Mutating a nanobody against antitermination protein Q

The surface this nanobody covered on antitermination protein Q from Alteromonas was made of two helical stretches and nearby loops, including one close to the N-terminus. It offered a mix of acidic and hydrophobic side chains. The structures and effects described here are a model's predictions, plausible but never checked by experiment.

The target sequence, possibly one domain of the protein: MKDVNQDTSETETLLNEWGKWARMGLGLNIGRGDSNNVYFINDDMALLIDRLVAELKRDRPLLASIVVMYYRSDYNYPMLANALKIGETKARSLHKSAICWIDGALVGFTLEVNIA

The starting nanobody: QVQLVESGGGLVQAGGSLRLSCAVSGRTFGLYPLGWFRQAPGKEREFVAGISKLGSITYVADSAKGRFTISRDNAKNSVYLQMDSLKPEDTALYYCAAANFRSEPALERVDAYDYWGQGTQVTVSS

Folding the sequences together gives this model.
């Protein structure tokens, strides 16, 4: 049975920030200043997402295309469906699958950092 | 199924600093959004700070902004609250809490958290 309770909202936020970072060559600071707010993507996290998207491209190129088009090129689902020659329902499903893959990879990275 | 154990509390002079730690354990290893709450005698439990599952997003209550910093180390499955410029009104029992898989915007709400520690006492003398 698929885990329908996986919370990917933080990863979706990071992917939106990664898209902005990639389009502008720099991540956007939002809500900042008052505390050097860590709500914004830093370069290390953005580069990690770059690497994970490249890794995803090798194994599941359609999922990687969806991530790039949706977050870097600001495509919506009708545009994804048309460009990729798939239905909108399929585009939404593949998008969710890509988010879940990246979320799992990010979780795994944070758990492995302290292994000697 | 998820256990939280706070440490690092104590007695400190006004203007001083403390660092609270919370060790998270359980049968199923998992990452949760985590929060710190506090309760002074005769008052309701109030939100102090929260941190997202990956640690990329933090929330700090207005009363603690600029003075308290929340962080986490997922490899050690721990969350920390660095408390600087402490005031007597910071005196309270501080609780570590872990959220269930609910929406992230609820992290400052007590009802977003299913798992709670026993608390660690912070006392700030004038």
């Amino acid at each position: 049975m698929k885990d329908v309770n996986q919370d990917t909202s933080e990863t979706e936020t990071l992917l939106n920030e990664w898209g902005k970072w990639a389009r502008m060559g720099l991540g956007l600071n939002i809500g900042r200043g008052d505390s050097n707010n860590v709500y914004f993507i830093n370069d290390d996290m953005a580069l990690l997402i770059d690497r994970l998207v490249a890794e995803l491209k090798r194994d599941r190129p359609l999922l990687a295309s969806i991530v790039v088009m949706y977050y870097r090129s600001d495509y919506n689902y009708p545009m994804l469906a048309n460009a990729l020659k798939i239905g909108e329902t399929k585009a939404r499903s593949l998008h969710k699958s890509a988010i879940c893959w990246i979320d799992g990879a990010l979780v795994g990275f944070t758990l492995e950092v302290n292994i000697a | 199924q998820v256990q939280l154990v706070e440490s690092g509390g104590g007695l400190v002079q006004a203007g001083g600093s403390l660092r609270l730690s919370c060790a998270v354990s359980g049968r199923t290893f998992g990452l949760y959004p985590l929060g710190w709450f506090r309760q002074a005698p005769g008052k309701e439990r109030e939100f102090v700070a929260g941190i997202s599952k990956l640690g990329s997003i933090t929330y700090v209550a207005d009363s603690a902004k600029g003075r308290f910093t929340i962080s986490r180390d997922n490899a050690k499955n721990s969350v920390y609250l660095q408390m600087d410029s402490l005031k007597p009104e910071d005196t309270a029992l501080y609780y570590c809490a872990a959220a269930n898989f609910r929406s992230e915007p609820a992290l400052e709400r007590v009802d977003a958290y299913d798992y709670w520690g026993q608390g660690t006492q912070v006392t700030v003398s004038s």

Numbering runs sequentially along each chain, not by an antibody scheme. At the start, CDR2 made most of the contacts. Its Ser52, Lys53, Leu54 and Ser56 all hydrogen bonded to the target's Glu10, and Lys53 formed a salt bridge with the target's Asp103. Each step mutated the parent sequence, meaning the best design up to that point, and was judged against it.

The first step combined Gly55Glu with Phe101Ile and, put simply, was predicted to make the binder stick less tightly. Gly55 had only grazed the target's Glu10, and Phe101 in CDR3 its Asn5 and Asp7. The variant could not be placed on the target with confidence. Putting one carboxylate beside another may have been the trouble, though the mutations were not separated.

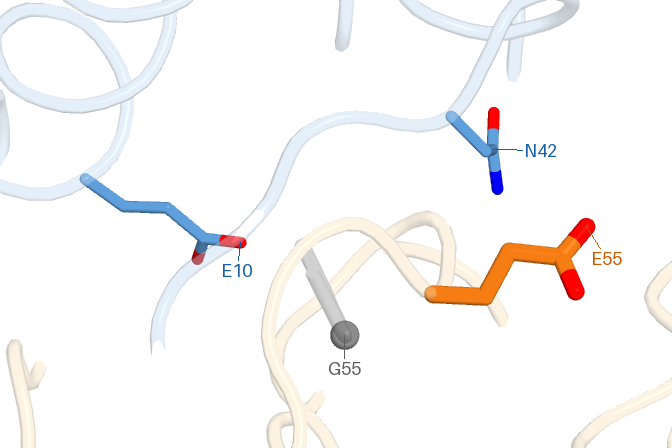
Gly55Glu near the target's Glu10 and Asn42, with the old side chain gray, the new one orange and target residues blue. Each close-up shows one of several predicted models, with close polar atoms joined by dashes; the discussion ignores those that don't recur across predictions.

Per the model, Ser52His with Thr58Ile probably lowered affinity. Ser52 had hydrogen bonded to the target's Glu10, while Thr58 had no lasting contact. No reliable binding geometry emerged, so any explanation is a guess, but a rigid ring may have fitted poorly where the serine sat.

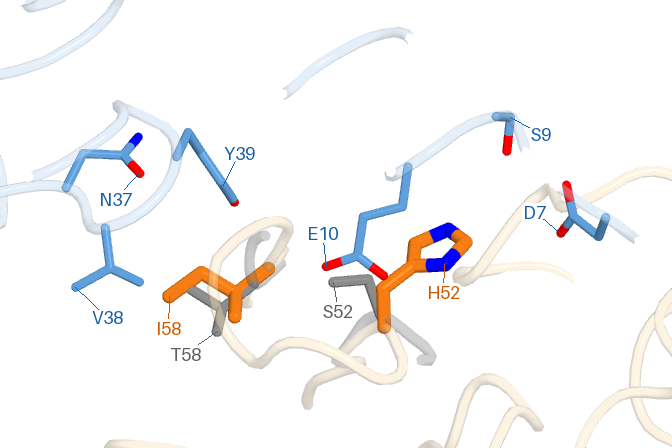
Ser52His and Thr58Ile, overlaid on the parent's pose, near the target's Asp7, Ser9, Glu10 and Tyr39.

It would seem that Ser56Trp with Ile57Leu left predicted affinity much higher. Position 56 gave up its side-chain hydrogen bond to the target's Glu10 but kept the backbone one, and the indole extended its contact from the target's Leu14 to Phe40 and Met45. As the binder shifted, position 57 moved from the target's Tyr39 to Glu10 and Thr13, and Leu31 reached the target's Thr110. Covering more hydrophobic surface plausibly helped, though neither mutation can take sole credit. Both entered the parent sequence.

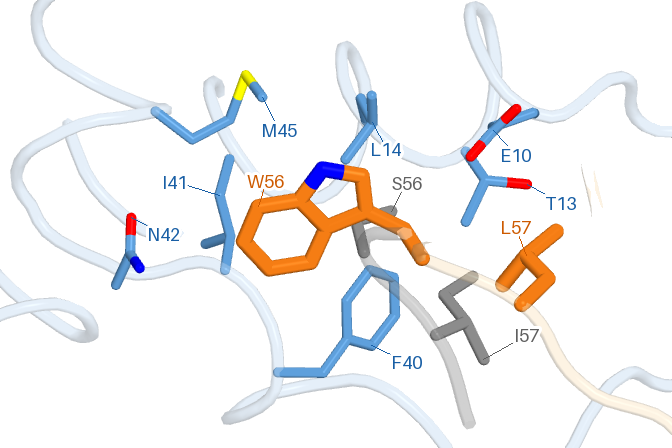
Ser56Trp and Ile57Leu among the target's Glu10, Thr13, Leu14, Phe40 and Met45.

Lys53Gly with Gly55Thr was predicted to loosen the binder's hold. Without the lysine, the salt bridge to the target's Asp103 and the contact with its Val107 disappeared. Thr55 hydrogen bonded to the target's Glu10 and touched Leu14, and Leu57 found new partners, but the backbone bonds from binder positions 53, 54 and 55 to Glu10 were gone. The new contacts apparently did not repay those losses.

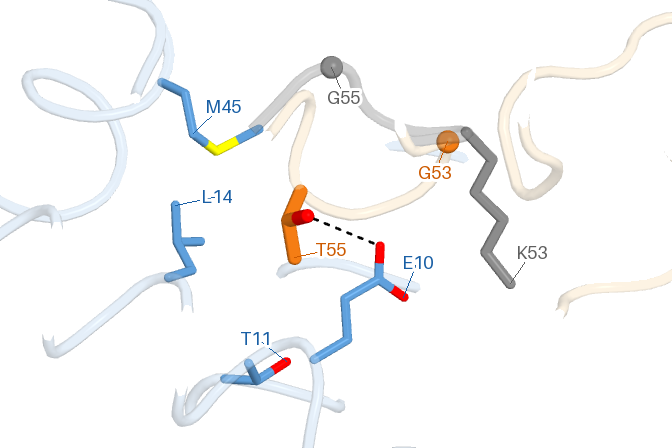
Lys53Gly and Gly55Thr, with the parent overlaid on the new pose, near the target's Glu10, Thr11 and Leu14.

According to the model, Leu57Tyr with Tyr59Leu probably cut affinity sharply. Leu57 had rested against the target's Glu10 and Thr13, whereas Tyr59 had no persistent partner. The variant had no dependable pose. A tyrosine may have been too bulky for the leucine's place against the helix.

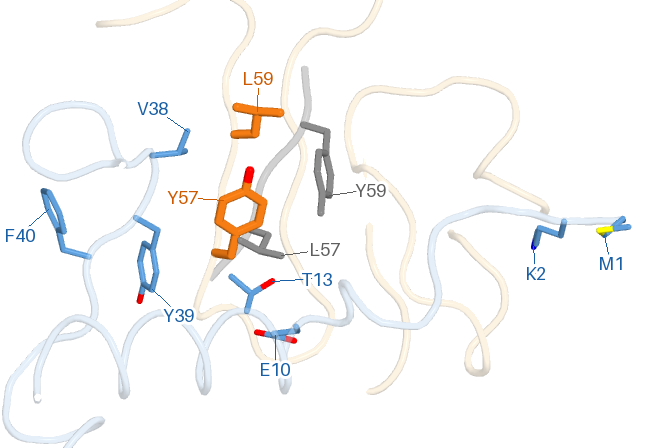
Leu57Tyr and Tyr59Leu near the target's Glu10, Thr13, Tyr39 and Phe40.

Leu31Ile with Gly55Glu seemed to leave predicted affinity far lower. Leu31 in CDR1 had lain against the target's Thr110 and Leu111, and the Gly55 backbone had bonded to its Glu10. As with the earlier Glu55 variant, the model could not settle on a complex, which cast more suspicion on the added acid than on the conservative isoleucine.

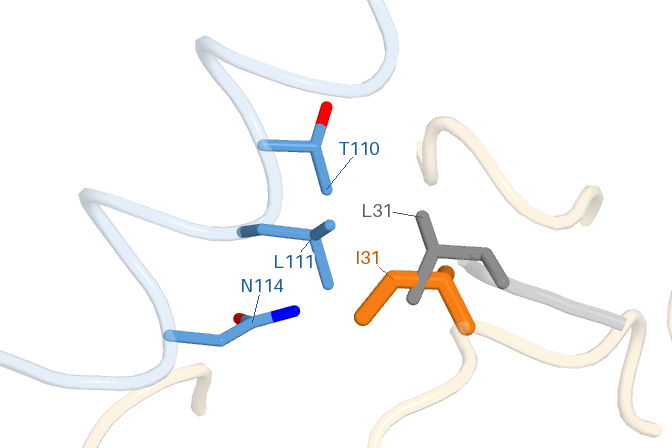
Leu31Ile near the target's Thr110, Leu111 and Asn114.

In plain terms, Gly55Tyr with Tyr59Trp was expected to make the binder stick much less tightly. No trustworthy pose remained in which to look for the backbone bond from position 55 to the target's Glu10. Glycine can adopt backbone angles that other residues find costly, so the loop may have needed its flexibility as well as its small size.

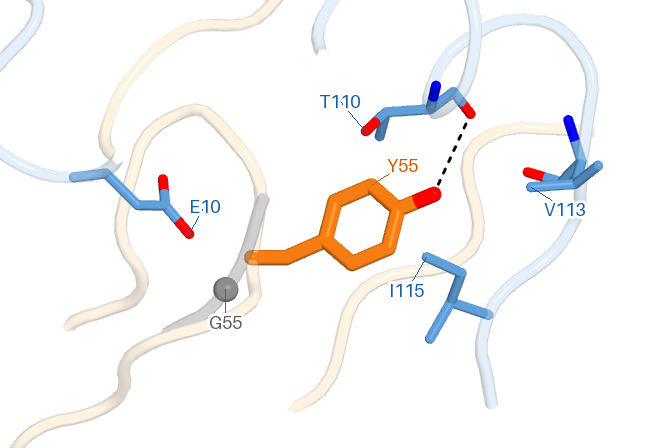
Gly55Tyr near the target's Glu10, Thr110, Val113 and Ile115.

Per the model, Gly55Asp with Tyr59Thr probably reduced affinity greatly. The binder again lacked a convincing placement. Of the two original residues only Gly55 had held the target steadily, and aspartate would both restrict the backbone and bring negative charge toward the target's Glu10.

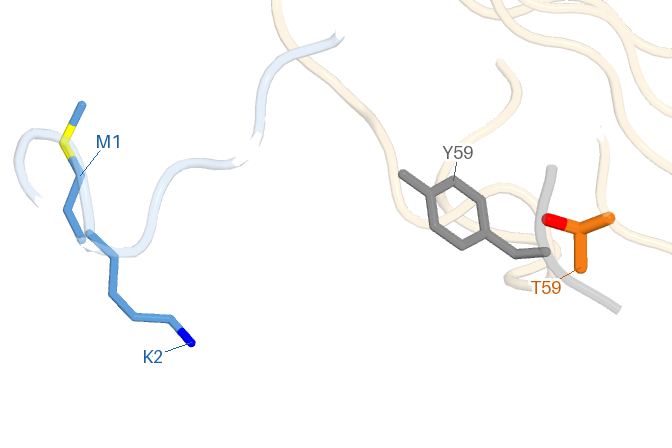
Tyr59Thr near the target's Met1 and Lys2.

It would seem that Phe29Leu with Gly55His left predicted affinity much lower. Phe29 had made no regular contact with the target, and the variant's position was too uncertain to read. Histidine is not acidic, so charge repulsion alone seemed unlikely to explain the run of losses involving position 55.

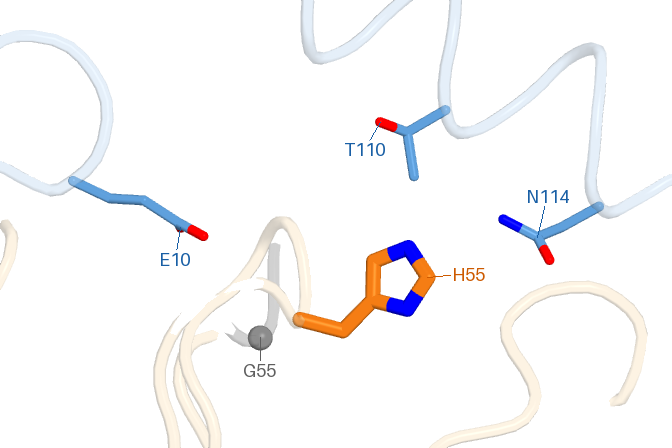
Gly55His near the target's Glu10, Thr110 and Asn114.

Ser52His with Leu54Asn was predicted to weaken the grip severely. Both original residues had hydrogen bonded to the target's Glu10, and Leu54 had also leaned on its Leu106. No credible complex was found. A polar amide would be a poor partner for that leucine, but His52 had already appeared in one weaker variant and could share the blame.

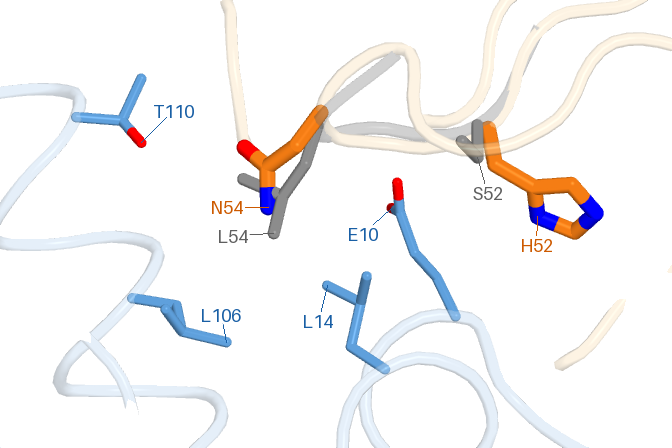
Ser52His and Leu54Asn, overlaid on the parent's pose, near the target's Glu10, Leu14 and Leu106.

By the model's estimate, Leu31Arg with Leu54Trp probably lowered affinity a great deal. The two leucines had covered the target's Leu106, Thr110 and Leu111, and their replacements yielded no reliable arrangement. A charge facing this largely hydrophobic patch, an oversized ring, or both could have been responsible.

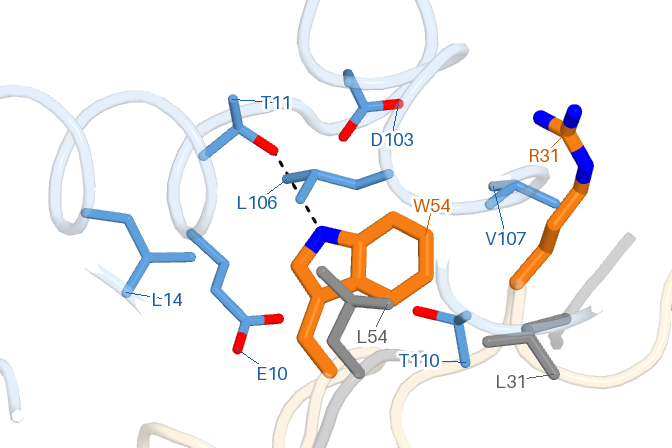
Leu31Arg and Leu54Trp near the target's Glu10, Leu106, Val107 and Thr110.

Ser52Lys with Tyr59Ser appeared to leave predicted affinity higher. Lys52 still touched the target's Glu10 but lost the serine's hydrogen bond, and position 59 remained without a steady partner. In the shifted pose, the Leu57 backbone bonded to Glu10 and the framework's Asn74 bonded to the target's Thr110, while Leu31 left Thr110 and Leu111. The gain may have come from this resettling, or from positive charge near an acidic surface. Both mutations were carried forward.

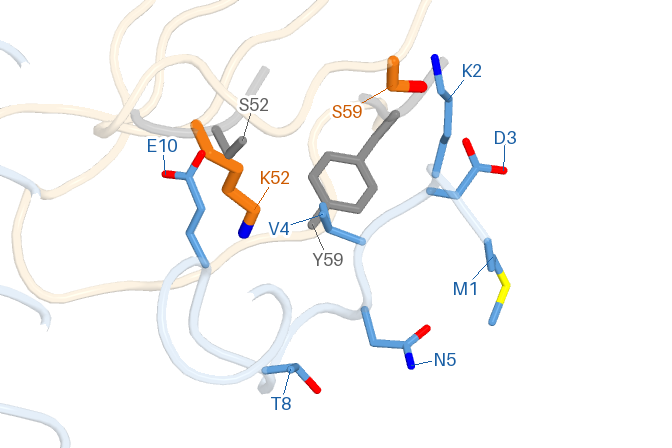
Ser52Lys and Tyr59Ser near the target's Asp3, Asn5, Thr8 and Glu10.

Put simply, Leu54Gln with Trp56Tyr was predicted to make the binder stick far less tightly. Gln54 kept its backbone bond to the target's Glu10 but abandoned Leu106 and Val107 for Leu14, and Asn74 lost its bond to the target's Thr110. Tyr56 spread along the helix and hydrogen bonded to the target's Glu17, while Lys52 gained bonds to its Asp7 and Ser9. These gains make the size of the loss hard to explain, although uncovering the hydrophobic patch may have cost more than they returned.

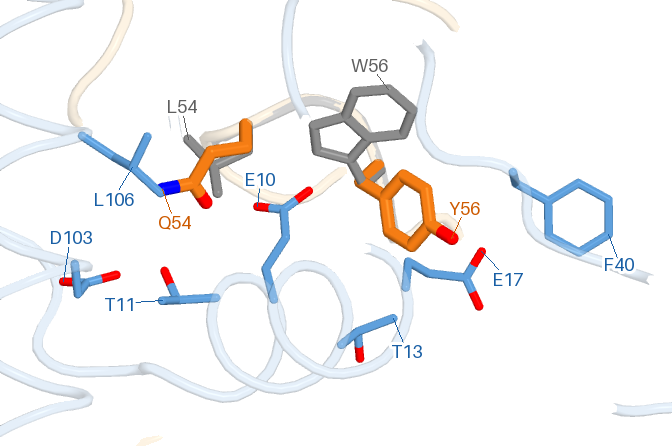
Leu54Gln and Trp56Tyr, with the parent overlaid on the new pose, near the target's Glu10, Glu17, Phe40 and Leu106.

Per the model, Leu31Ile with Ser59Tyr probably boosted affinity. Position 31 traded the target's Val107 for Leu111, and the restored Tyr59 still had no stable contact. The binder shifted so that Lys52 formed a salt bridge with the target's Asp7 and a hydrogen bond with Ser9, and Lys53 bonded to the backbone of its Asn5, though Trp56 left the target's Met45. Both mutations joined the parent sequence. This result suggested that Glu55 had been the problem in the earlier Ile31 variant, and that Ser59 was dispensable.

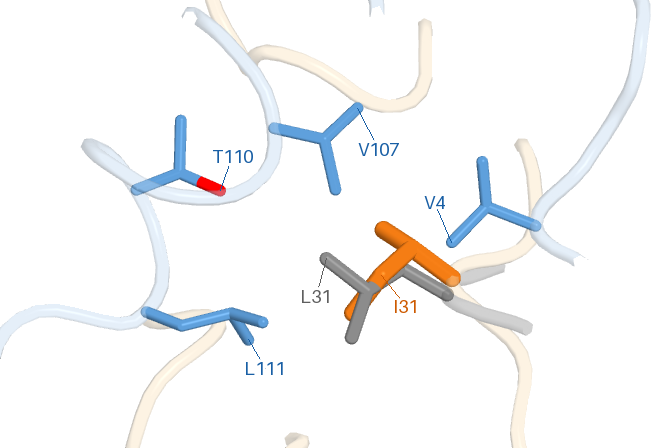
Leu31Ile near the target's Val107, Thr110 and Leu111.

It would seem that Gly55Ser with Leu57Ala left predicted affinity far lower. Both original residues had offered backbone bonds to the target's Glu10, and Leu57 had also covered its Thr13. The variant could not be positioned reliably. Even a small serine may have strained the loop, while alanine would have removed most of the leucine's contact surface.

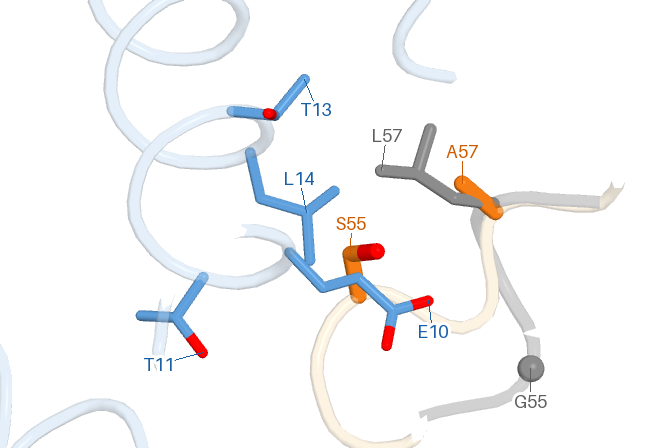
Gly55Ser and Leu57Ala, overlaid on the parent's pose, near the target's Glu10, Thr13 and Leu14.

Leu54Ile with Ser103Lys was expected to make the binder hold less firmly. Ile54 kept the leucine's contacts with the target's Glu10, Leu106 and Val107. The binder's Ser103 had brushed the target's Asp7, but Lys103 found no consistent partner. The likelier cost lay elsewhere, since the pose moved and broke the bonds from Lys52 and Lys53 to the target's Asp7, Ser9 and Asn5. Either mutation could have caused that movement.

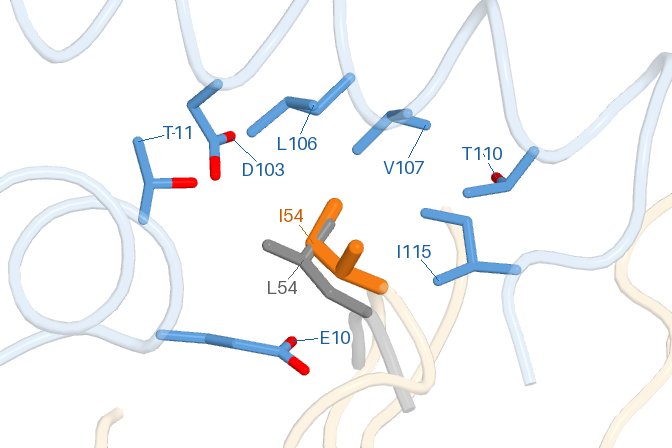
Leu54Ile near the target's Glu10, Leu106 and Val107.

In the model, Lys52Ser with Trp56Asp probably lowered affinity steeply. Lys52 had held the target's Asp7 and Ser9, and Trp56 had spanned its Glu10, Thr13, Leu14, Glu17 and Ile41. No well-defined complex remained. Earlier parents had accommodated Ser52, so the stronger suspect was Asp56, which swapped a broad ring for a negative charge near two target glutamates.

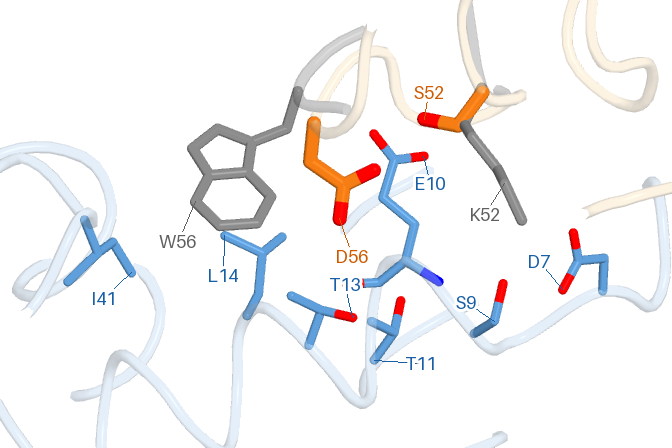
Lys52Ser and Trp56Asp, overlaid on the parent's pose, near the target's Asp7, Glu10, Leu14 and Ile41.

Asn100Tyr with Phe101Tyr seemed to leave predicted affinity much lower. Phe101 had only skimmed the target's Asn5, and neither new tyrosine in CDR3 engaged the target consistently. Yet the binder shifted, Lys52 lost its salt bridge to the target's Asp7, and Lys53 lost its hold on Asn5 and Val107. The damage was apparently indirect, and the contacts did not show how it arose.

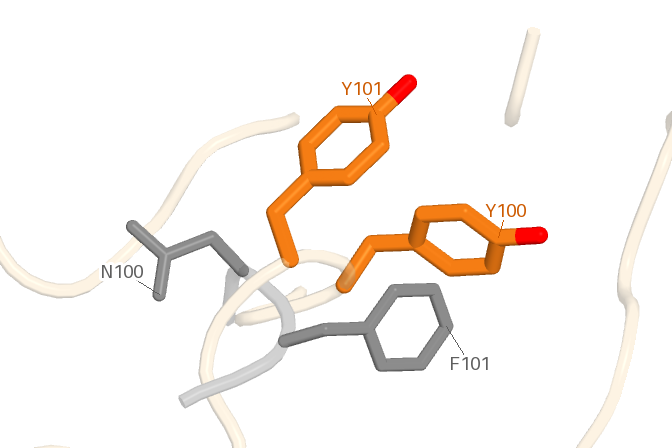
Asn100Tyr and Phe101Tyr, with the parent overlaid on the new pose and no target residue close enough to draw.

The best design overall carried Leu31Ile, Ser52Lys, Ser56Trp and Ile57Leu. It was predicted to bind far better than the starting nanobody, with moderate confidence in the modelled interface.

Its sequence: QVQLVESGGGLVQAGGSLRLSCAVSGRTFGIYPLGWFRQAPGKEREFVAGIKKLGWLTYVADSAKGRFTISRDNAKNSVYLQMDSLKPEDTALYYCAAANFRSEPALERVDAYDYWGQGTQVTVSS

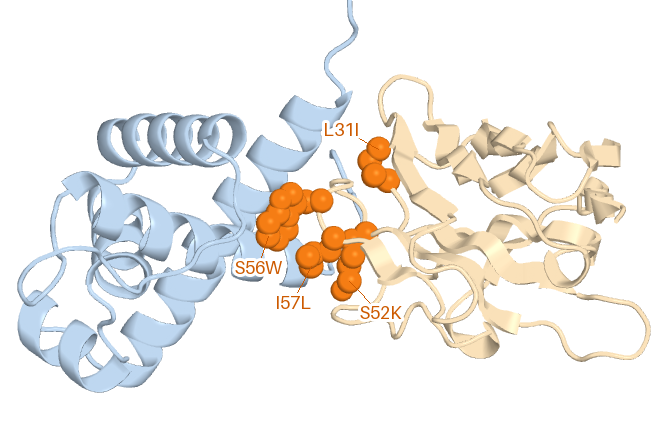
The final complex, with the target pale blue, the binder pale orange and side chains that differ from the start as orange spheres.

Since mutations always came in pairs, the preferences at single positions are inferences. The predictions favored a CDR2 loop whose backbone, from Lys53 through Leu57, hydrogen bonded to the target's Glu10, with glycine kept at 55. They favored lysines at binder positions 52 and 53, facing the target's Asp7 and Asp103 respectively. Around that polar core they favored hydrophobic side chains: Leu54 on the target's Leu106 and Val107, Trp56 across its Leu14 and Ile41, Leu57 against its Thr13, and Ile31 on its Leu111. The framework's Asn74 added a hydrogen bond to the target's Thr110.

The predictions argued against any tested replacement of the binder's Gly55, acids near the target's Glu10, histidine at 52, polar or bulky residues at 54, and a much larger or smaller residue at 57. They also favored leaving CDR3 as it was, because variants mutated there were predicted to bind more weakly even though that loop made little direct contact.